# Redesigning a minibinder for an ArsR family regulator

The target was an ArsR family transcriptional regulator from unclassified Candidatus Bathyarchaeota.

Target sequence: MKITIDDEILAIYEDLPEVFKLGDVRERIKKKIPLPTLHVNLERMIKVGLISRIEIPNKKTRRYHRNFKNLKEWFEVCVVKPLKEKRKEETIKV

Starting binder: QEKKEEREKEIKEEVKNYSPIVQVAYQVFLVLRRSGEFSELLERLKKEAENIKDPKERRRIDKLLKILLEVEQGKVSVDEFLEFLKEFEESQ

Computed backbone of the complex, before any changes:
């Protein structure tokens, strides 16, 4: 299954507020992305840990948390560190 | 030049068979490489590696750093970097 995130959304990731709404993403990208497609992209970002969903009581507007300062930090934490930790676990078990 | 573009298209199709993390990692790697931020990541990882005392962990990190550095220098192709990521996925 293909998992891709729109390149423009990735490019503006570090410019997003730490807590943001879908409209914050729309304001920062230049192309028009249909609302359903934008939701799909946000769900993919949640799936790989770039953002988290925040539930706010009595609010219909969904809020999101930007989990890292930039893509570099995400790469370090979500790609590089797990590679190191995975090797550790294998060594301990053997 | 034209062979590079064909190879990049093939890699994009091949990456679709990997986990979500690996697929997005490839995307982010390309973004960081274009922006020049990949060198900053390498410098930080080198500093972290200096503090590691466990010989086995030191070897793993040195291997990772060597691959990342060689990709940055153009000595290792994007294909070889993809194979490195694939080894991570298979070891899970």
């Amino acid at each position: 299954m293909k998992i891709t995130i729109d390149d423009e959304i990735l490019a503006i990731y570090e410019d997003l507020p730490e807590v943001f709404k879908l409209g914050d993403v729309r304001e920062r990208i230049k192309k028009k992305i249909p609302l359903p497609t934008l939701h799909v992209n946000l769900e993919r970002m949640i799936k790989v840990g770039l953002i988290s969903r925040i539930e706010i009581p009595n609010k219909k507007t969904r809020r999101y948390h930007r989990n890292f300062k930039n893509l570099k930090e995400w790469f370090e934490v979500c790609v590089v560190k797990p590679l190191k930790e995975k090797r550790k676990e294998e060594t301990i078990k053997v | 030049q034209e062979k590079k573009e064909e190879r990049e298209k093939e890699i994009k199709e091949e990456v679709k068979n990997y986990s979500p993390i690996v697929q997005v990692a490839y995307q982010v790697f390309l973004v960081l490489r274009r922006s020049g931020e990949f060198s900053e990541l390498l410098e930080r990882l080198k500093k972290e590696a200096e503090n590691i005392k466990d010989p086995k962990e030191r070897r793993r990190i040195d291997k990772l750093l060597k691959i990342l550095l060689e990709v940055e220098q153009g000595k290792v192709s994007v294909d070889e970097f993809l194979e490195f990521l694939k080894e991570f996925e298979e070891s899970q």

Every structure and binding outcome here is a prediction from a modeled interface, not a measurement.

## 1. L32F

The first candidate altered the binder's Leu32, which rested against the target's Lys72 and Phe75 from helix 2. The L32F change was predicted to hurt binding. No reliable complex emerged, perhaps because a rigid ring fitted poorly where leucine had sat.

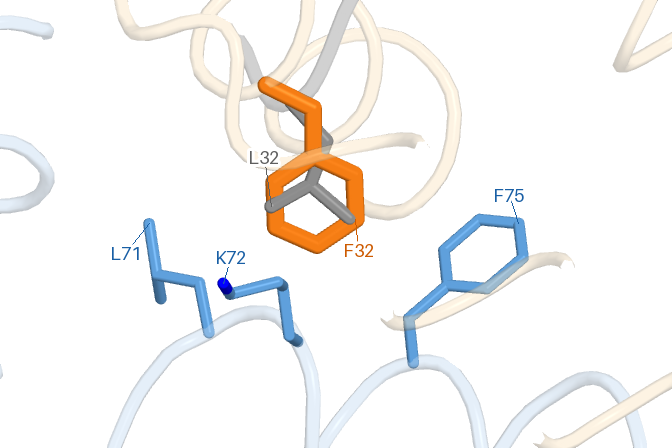
L32F near the target's Leu71, Lys72 and Phe75, with the old side chain gray, the new one orange and target residues blue. Only one of the repeated predictions is pictured each time, with dashes for its possible hydrogen bonds; the text follows the consensus of the predictions, so the two can differ.

## 2. P20K

The binder's Pro20, early in helix 2, touched the target's Ile3 and Lys47. Where P20K was made, predicted affinity slipped. The binder had no convincing placement, and a positive charge so near the target's Lys47 was a plausible cause.

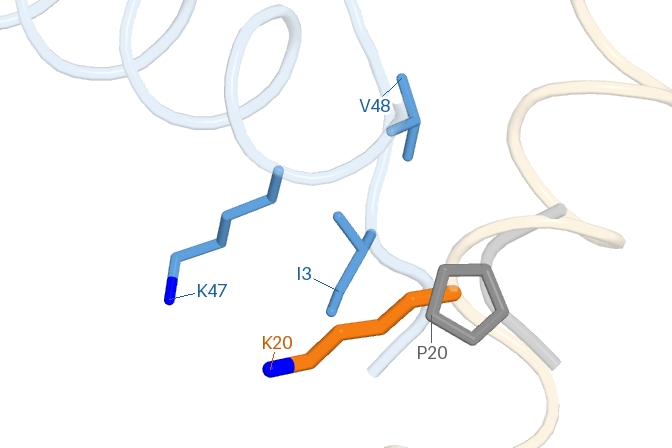
P20K beside the target's Ile3, Lys47 and Val48.

## 3. R60Y

Next came R60Y, in helix 4, where the binder's arginine lay along the target's Arg87 and hydrogen-bonded to its backbone. Predicted binding hardly changed, and the parent sequence stayed. Tyrosine leaned on the target's Leu83 and Arg87, possibly making up in packing for the lost hydrogen bond.

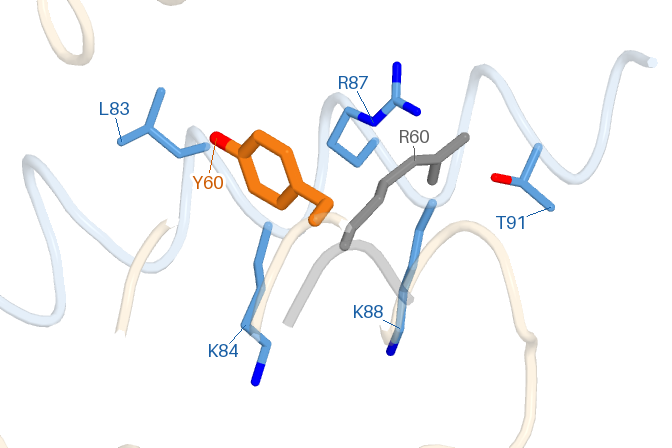
R60Y with the target's Leu83, Arg87 and neighbors.

## 4. V24M

The binder's Val24 sat among the target's hydrophobic Ile5, Val48 and Trp74. In the parent sequence, V24M seemed inconsequential for predicted binding and was not kept. Methionine held those contacts and reached the target's Leu10, suggesting room for a flexible, nonpolar side chain but little reward for it.

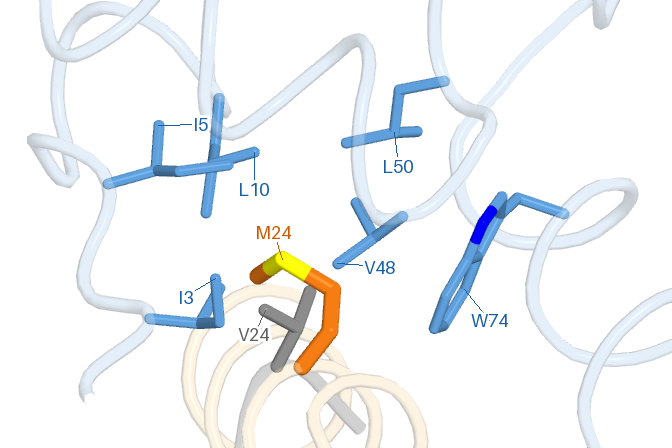
V24M among the target's Ile5, Leu10, Val48 and Trp74.

## 5. Q27I, L32F, F84A and Q92L

The binder's Gln27 hydrogen-bonded to the target's Asp7 and Ile5 backbone while touching Leu10. Its Leu32 met the target's Lys72 and Phe75, Phe84 met Leu83, and Gln92 grazed Lys86. Together, the four substitutions hurt predicted binding.

No dependable complex formed in the model. Isoleucine cannot make glutamine's side-chain hydrogen bonds, but L32F had been harmful alone and might have explained the whole result.

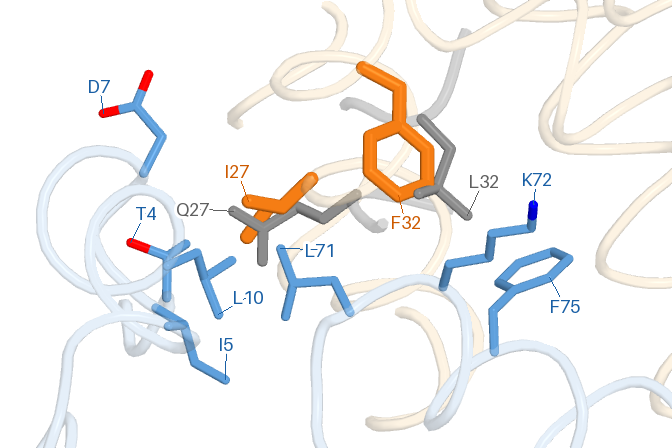
Q27I and L32F near the target's Ile5, Asp7, Lys72 and Phe75.

## 6. P20Q, Q27H, L32W and F88I

This candidate changed the binder's Pro20, beside the target's Ile3 and Lys47, and Phe88, against Pro82 and Leu83. It also replaced the hydrogen-bonding Gln27 and put tryptophan in Leu32's place by the target's Phe75. With these substitutions, expected affinity fell.

The docking was again uncertain. Tryptophan may have repeated phenylalanine's difficulty at position 32, though no substitution could be singled out.

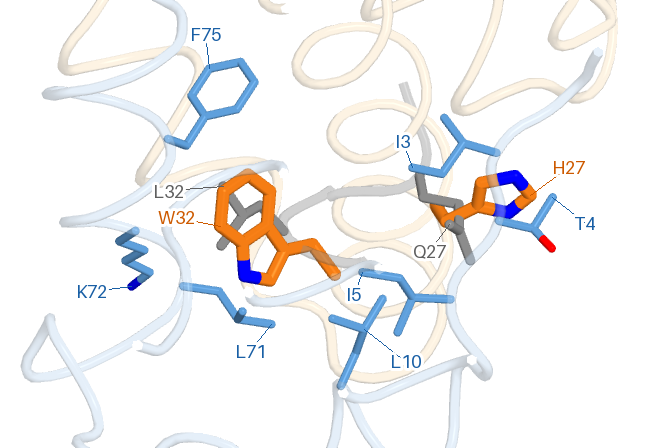
Q27H and L32W near the target's Ile5, Leu10, Lys72 and Phe75.

## 7. E37I

Consider E37I, which replaced a glutamate in the binder's helix 3 lying near the target's similarly charged Glu14. It weakened predicted binding. Removing a repulsion would ordinarily help, yet the model found no trustworthy arrangement, and the contacts did not explain why.

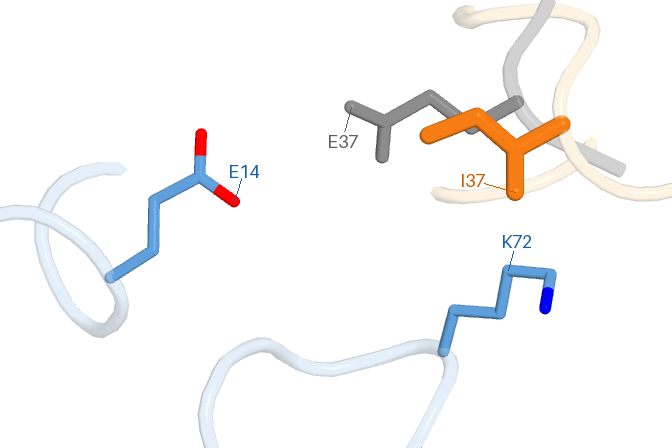
E37I with the target's Glu14 and Lys72.

## 8. K16I, E40D, L41M and F84Y

The binder's Lys16 touched the target's Lys2, and Glu40 formed a salt bridge with Lys72. Its Leu41 met the target's Lys72, Phe75 and Glu76, while Phe84 met Leu83. This set appeared inconsequential for computed binding and was left behind.

The binder's Asp40 and Tyr84 made no lasting contact, Ile16 only brushed the target's Met1, and Met41 retained Phe75 and Glu76. A repulsion between the binder's Glu48 and the target's Glu76 also vanished, perhaps offsetting the losses.

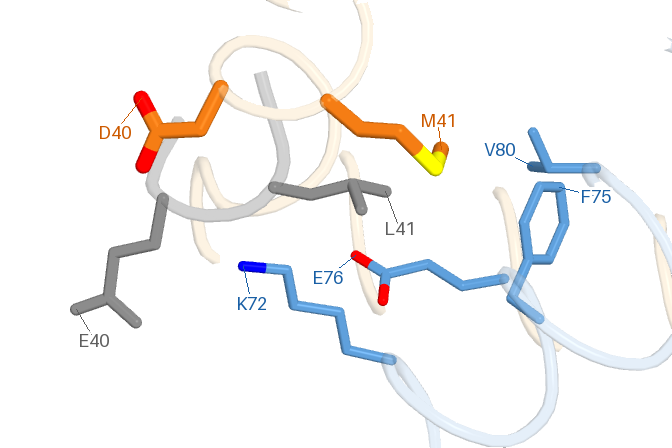
L41M and E40D facing the target's Lys72, Phe75 and Glu76.

## 9. L32G

Here the binder's Leu32 gave up the side chain that met the target's Lys72 and Phe75. The L32G change was predicted to harm binding, and it left no credible complex. Glycine offers little packing and tends to loosen helices. With phenylalanine also disfavored, the site seemed to suit a medium-sized aliphatic residue.

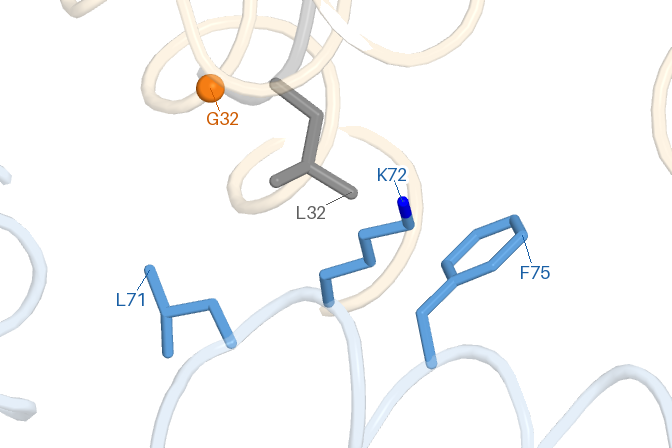
L32G opposite the target's Leu71, Lys72 and Phe75.

## 10. A25L

The binder's small Ala25 nestled against the target's Trp74 and Val79. With A25L, predicted affinity was preserved, and the parent sequence stood.

Leucine reached the target's Trp74, Phe75 and Cys78 as the binder shifted. The binder's Glu37 gained a salt bridge to the target's Lys72, but its Leu45 and Ile61 lost the target's Val80 and Lys84. Gains and losses apparently balanced.

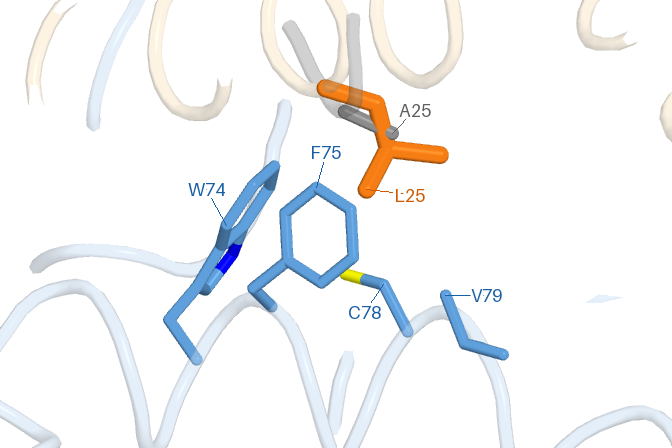
A25L against the target's Trp74, Phe75, Cys78 and Val79.

## 11. Y18F, S35R, R60N and V78Q

In this group, the binder's Tyr18 grazed the target's Met1, Ser35 and Val78 had no consistent partners, and Arg60 lay along the target's Arg87, bonded to its backbone. The combination helped predicted binding and became the parent sequence.

The binder's Arg35 formed a salt bridge with the target's Glu14 and a hydrogen bond to the Ala11 backbone. Asn60 hydrogen-bonded to the target's Thr91, while Phe18 and Gln78 made no persistent contact. Elsewhere, the binder's Phe29, Leu32 and Leu64 gained the target's Phe75, Leu71 and Arg87, respectively. The new charge pair was an appealing explanation, but no substitution was isolated.

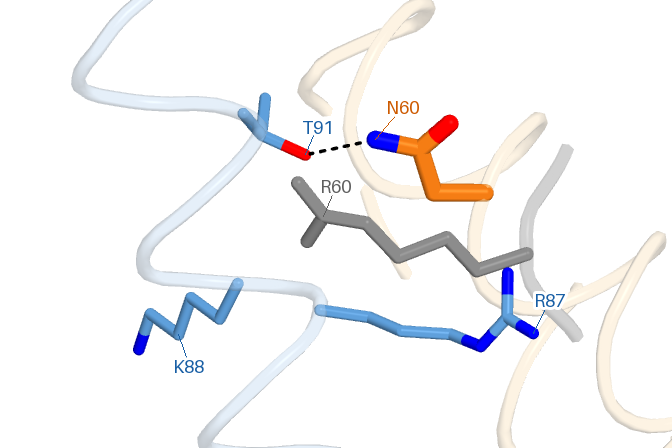
R60N near the target's Arg87, Lys88 and Thr91.

## 12. E2N, P20K, I52L and E87D

The binder's Glu2 and Ile52 had no regular target contact, and Pro20 touched the target's Lys47. Its Glu87 formed a salt bridge with the target's Arg87 and lay against Leu83 and Lys86. These substitutions seemed unfavorable to predicted binding.

The binder's Lys20 touched the target's Ile3 but sat near the positive Lys47, and the shorter Asp87 lost its partners. The binder shifted, with Val28 and Leu32 leaving the target's Phe75. Either the repulsion or the broken salt bridge could have contributed.

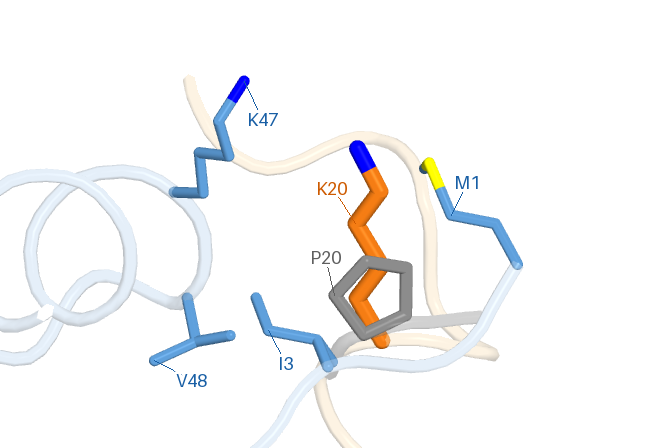
P20K near the target's Met1, Ile3, Lys47 and Val48.

## 13. V24T, Q27N, E40R and K56R

The binder's Val24 occupied the hydrophobic patch around the target's Trp74, and Gln27 bonded to Ile5 and Asp7. Its Glu40 paired with the target's Lys72, while Lys56 skimmed Thr91 and Val94. This combination hurt predicted binding.

Thr24 kept valine's contacts and Arg56 settled against the target's Thr91. However, the shorter Asn27 lost the hydrogen bonds, and Arg40 turned attraction to the target's Lys72 into repulsion. Both were plausible costs, as was weaker packing around the target's Phe75.

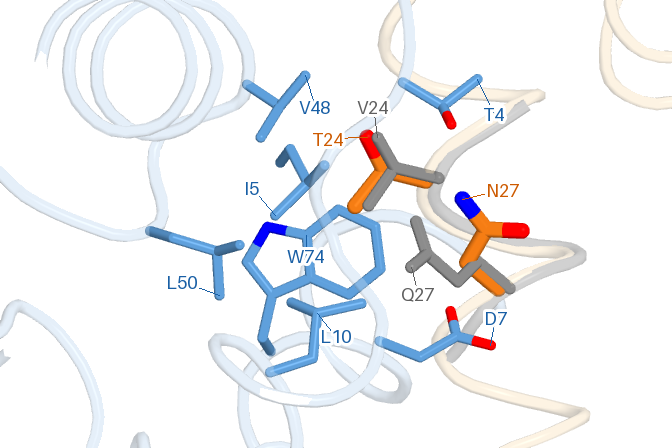
V24T and Q27N near the target's Ile5, Asp7, Val48 and Trp74.

## 14. I21V

The binder's Ile21, in helix 2, touched the target's Val48 and Trp74. Where I21V was made, predicted affinity climbed sharply, and this candidate became the parent sequence.

Valine kept only the target's Val48. The binder's Gln23, Leu64 and Ser91 gained the target's Lys2, Lys84 and Pro82, respectively, although Glu48 lost its salt bridge to Lys84. Trimming a methyl group may have let the binder seat better, but the contacts did not fully explain so large a gain.

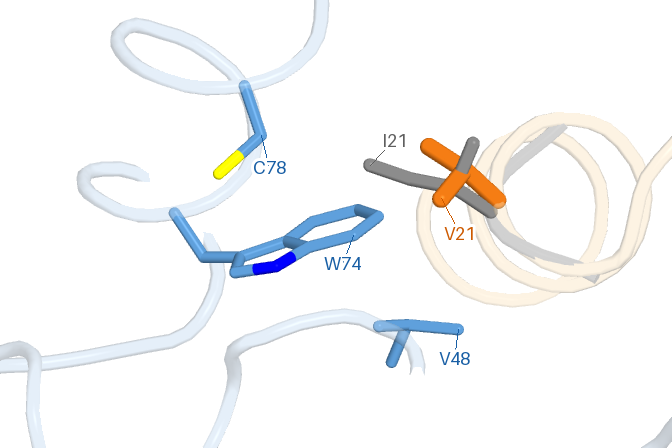
I21V beside the target's Val48, Trp74 and Cys78.

## 15. E57Q

Then came E57Q, which removed the charge from a binder residue in helix 4 resting against the target's Lys88. It badly damaged predicted binding.

Glutamine still touched the target's Lys88 and added Thr91, but the binder's distant Phe29 and Leu32 lost Phe75. Glutamate's charge may have suited this lysine-rich stretch of the target, even though it had shown no salt bridge.

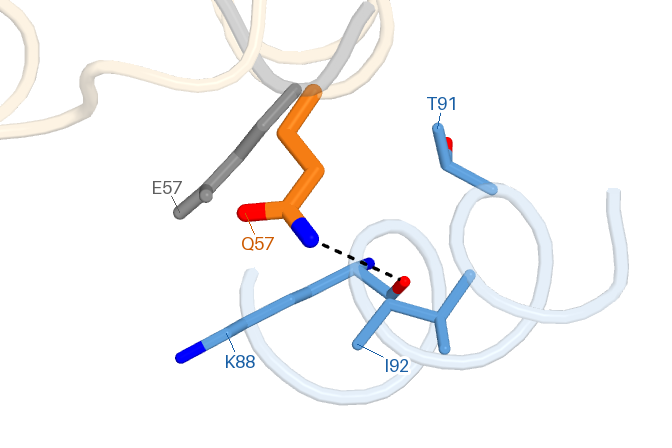
E57Q with the target's Lys88, Thr91 and Ile92.

## 16. E87I

From helix 5, the binder's Glu87 paired with the target's Arg87 and touched Leu83 and Lys86. Placed in the parent sequence, E87I appeared strongly unfavorable to computed binding.

Isoleucine made only glancing contact with the target's Leu83 and Arg87. Together with the earlier aspartate's loss of contact, this suggested that the site needed both negative charge and reach.

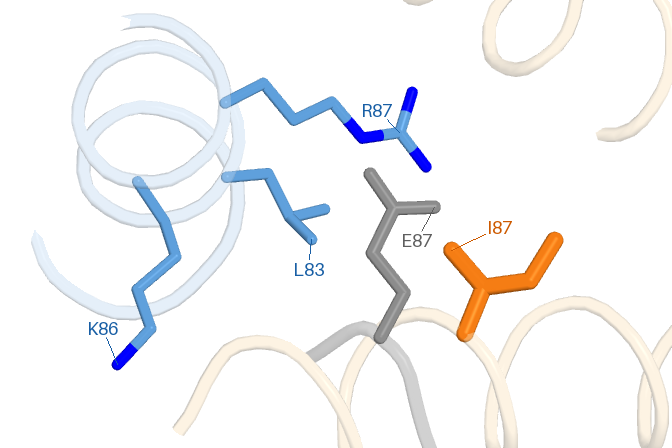
E87I facing the target's Leu83, Lys86 and Arg87.

## 17. V31I

The binder's Val31, in helix 2, only just reached the target's Leu71. The V31I change was predicted to hurt binding.

Isoleucine made fuller contact with the target's Leu10 and Leu71, but the binder's Lys16 and Gln23 lost Lys2, and Gln23 lost its hydrogen bond to the Met1 backbone. The added bulk may have levered the helix away from the target's N-terminus.

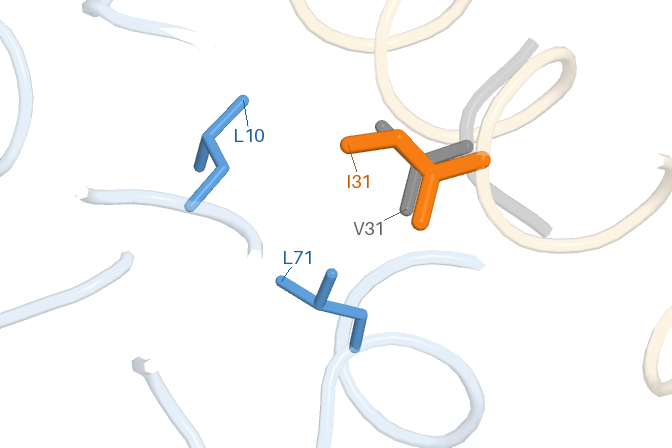
V31I near the target's Leu10 and Leu71.

## 18. P20K

P20K was tried alone in the current parent sequence, where the binder's Pro20 touched the target's Ile3 and Lys47. With it, predicted affinity dropped steeply.

Lysine retained only the target's Ile3, and the binder shifted, separating its Val28 from the target's Phe75 and its Leu32 from Leu71. Every replacement of Pro20 had come with worse predictions, suggesting that this compact, uncharged ring helped position helix 2.

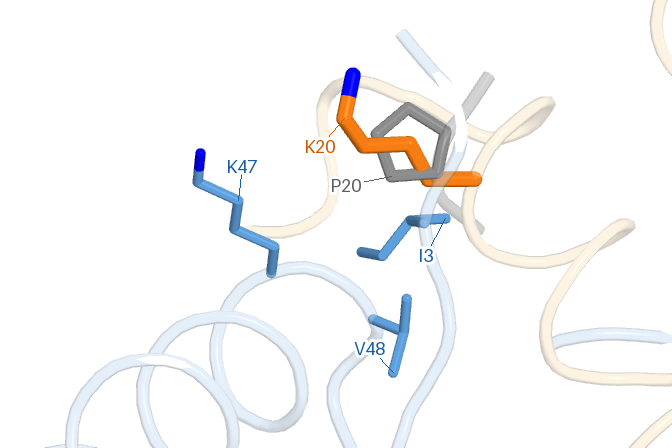
P20K with the target's Ile3, Lys47 and Val48.

## The best design

Candidate 14 was the best overall, carrying Y18F, I21V, S35R, R60N and V78Q. It had a confidently modeled interface and far better predicted binding than the starting binder.

Final sequence: QEKKEEREKEIKEEVKNFSPVVQVAYQVFLVLRRRGEFSELLERLKKEAENIKDPKERRNIDKLLKILLEVEQGKVSQDEFLEFLKEFEESQ

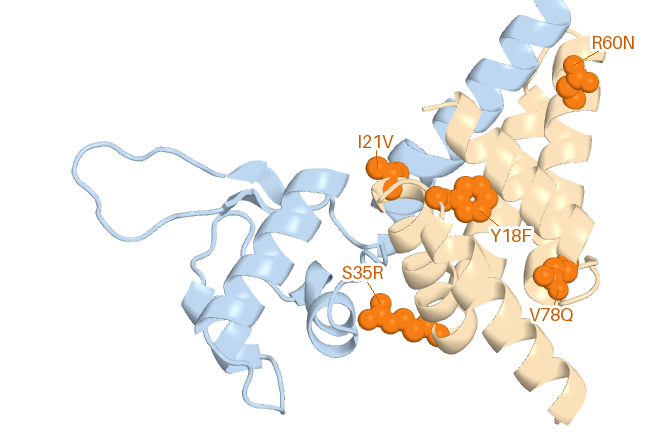
The final complex, with the target pale blue, the binder pale orange and side chains that differ from the start as orange spheres.

## What this target wants

The predictions favored a closely fitted, largely nonpolar face on the binder's helix 2. Pro20 lay by the target's Ile3 and Lys47, while Val21, Val24, Ala25, Val28, Phe29 and Leu32 covered the surface formed by the target's Val48, Leu71, Trp74 and Phe75. Positions 24 and 25 tolerated larger hydrophobic residues, but valine was preferred to isoleucine at 21 and 31. At the other end of the interface, the binder's Leu64, Phe84 and Phe88 gathered around the target's Leu83.

Polar side chains framed this core. The binder's Gln23 and Gln27 hydrogen-bonded to the target's N-terminal backbone, and its Arg35, Glu40 and Arg44 paired with the target's Glu14, Lys72 and Glu76, though none was tested alone. The clearest predicted charge preference was for glutamate at binder positions 57 and 87, facing the target's Lys88 and Arg87.

The predictions argued against lysine at binder position 20, an aromatic residue or glycine at 32, isoleucine at 37, and removing the charge at 57 or 87. They favored a good fit across the whole interface over extra contact at any one position.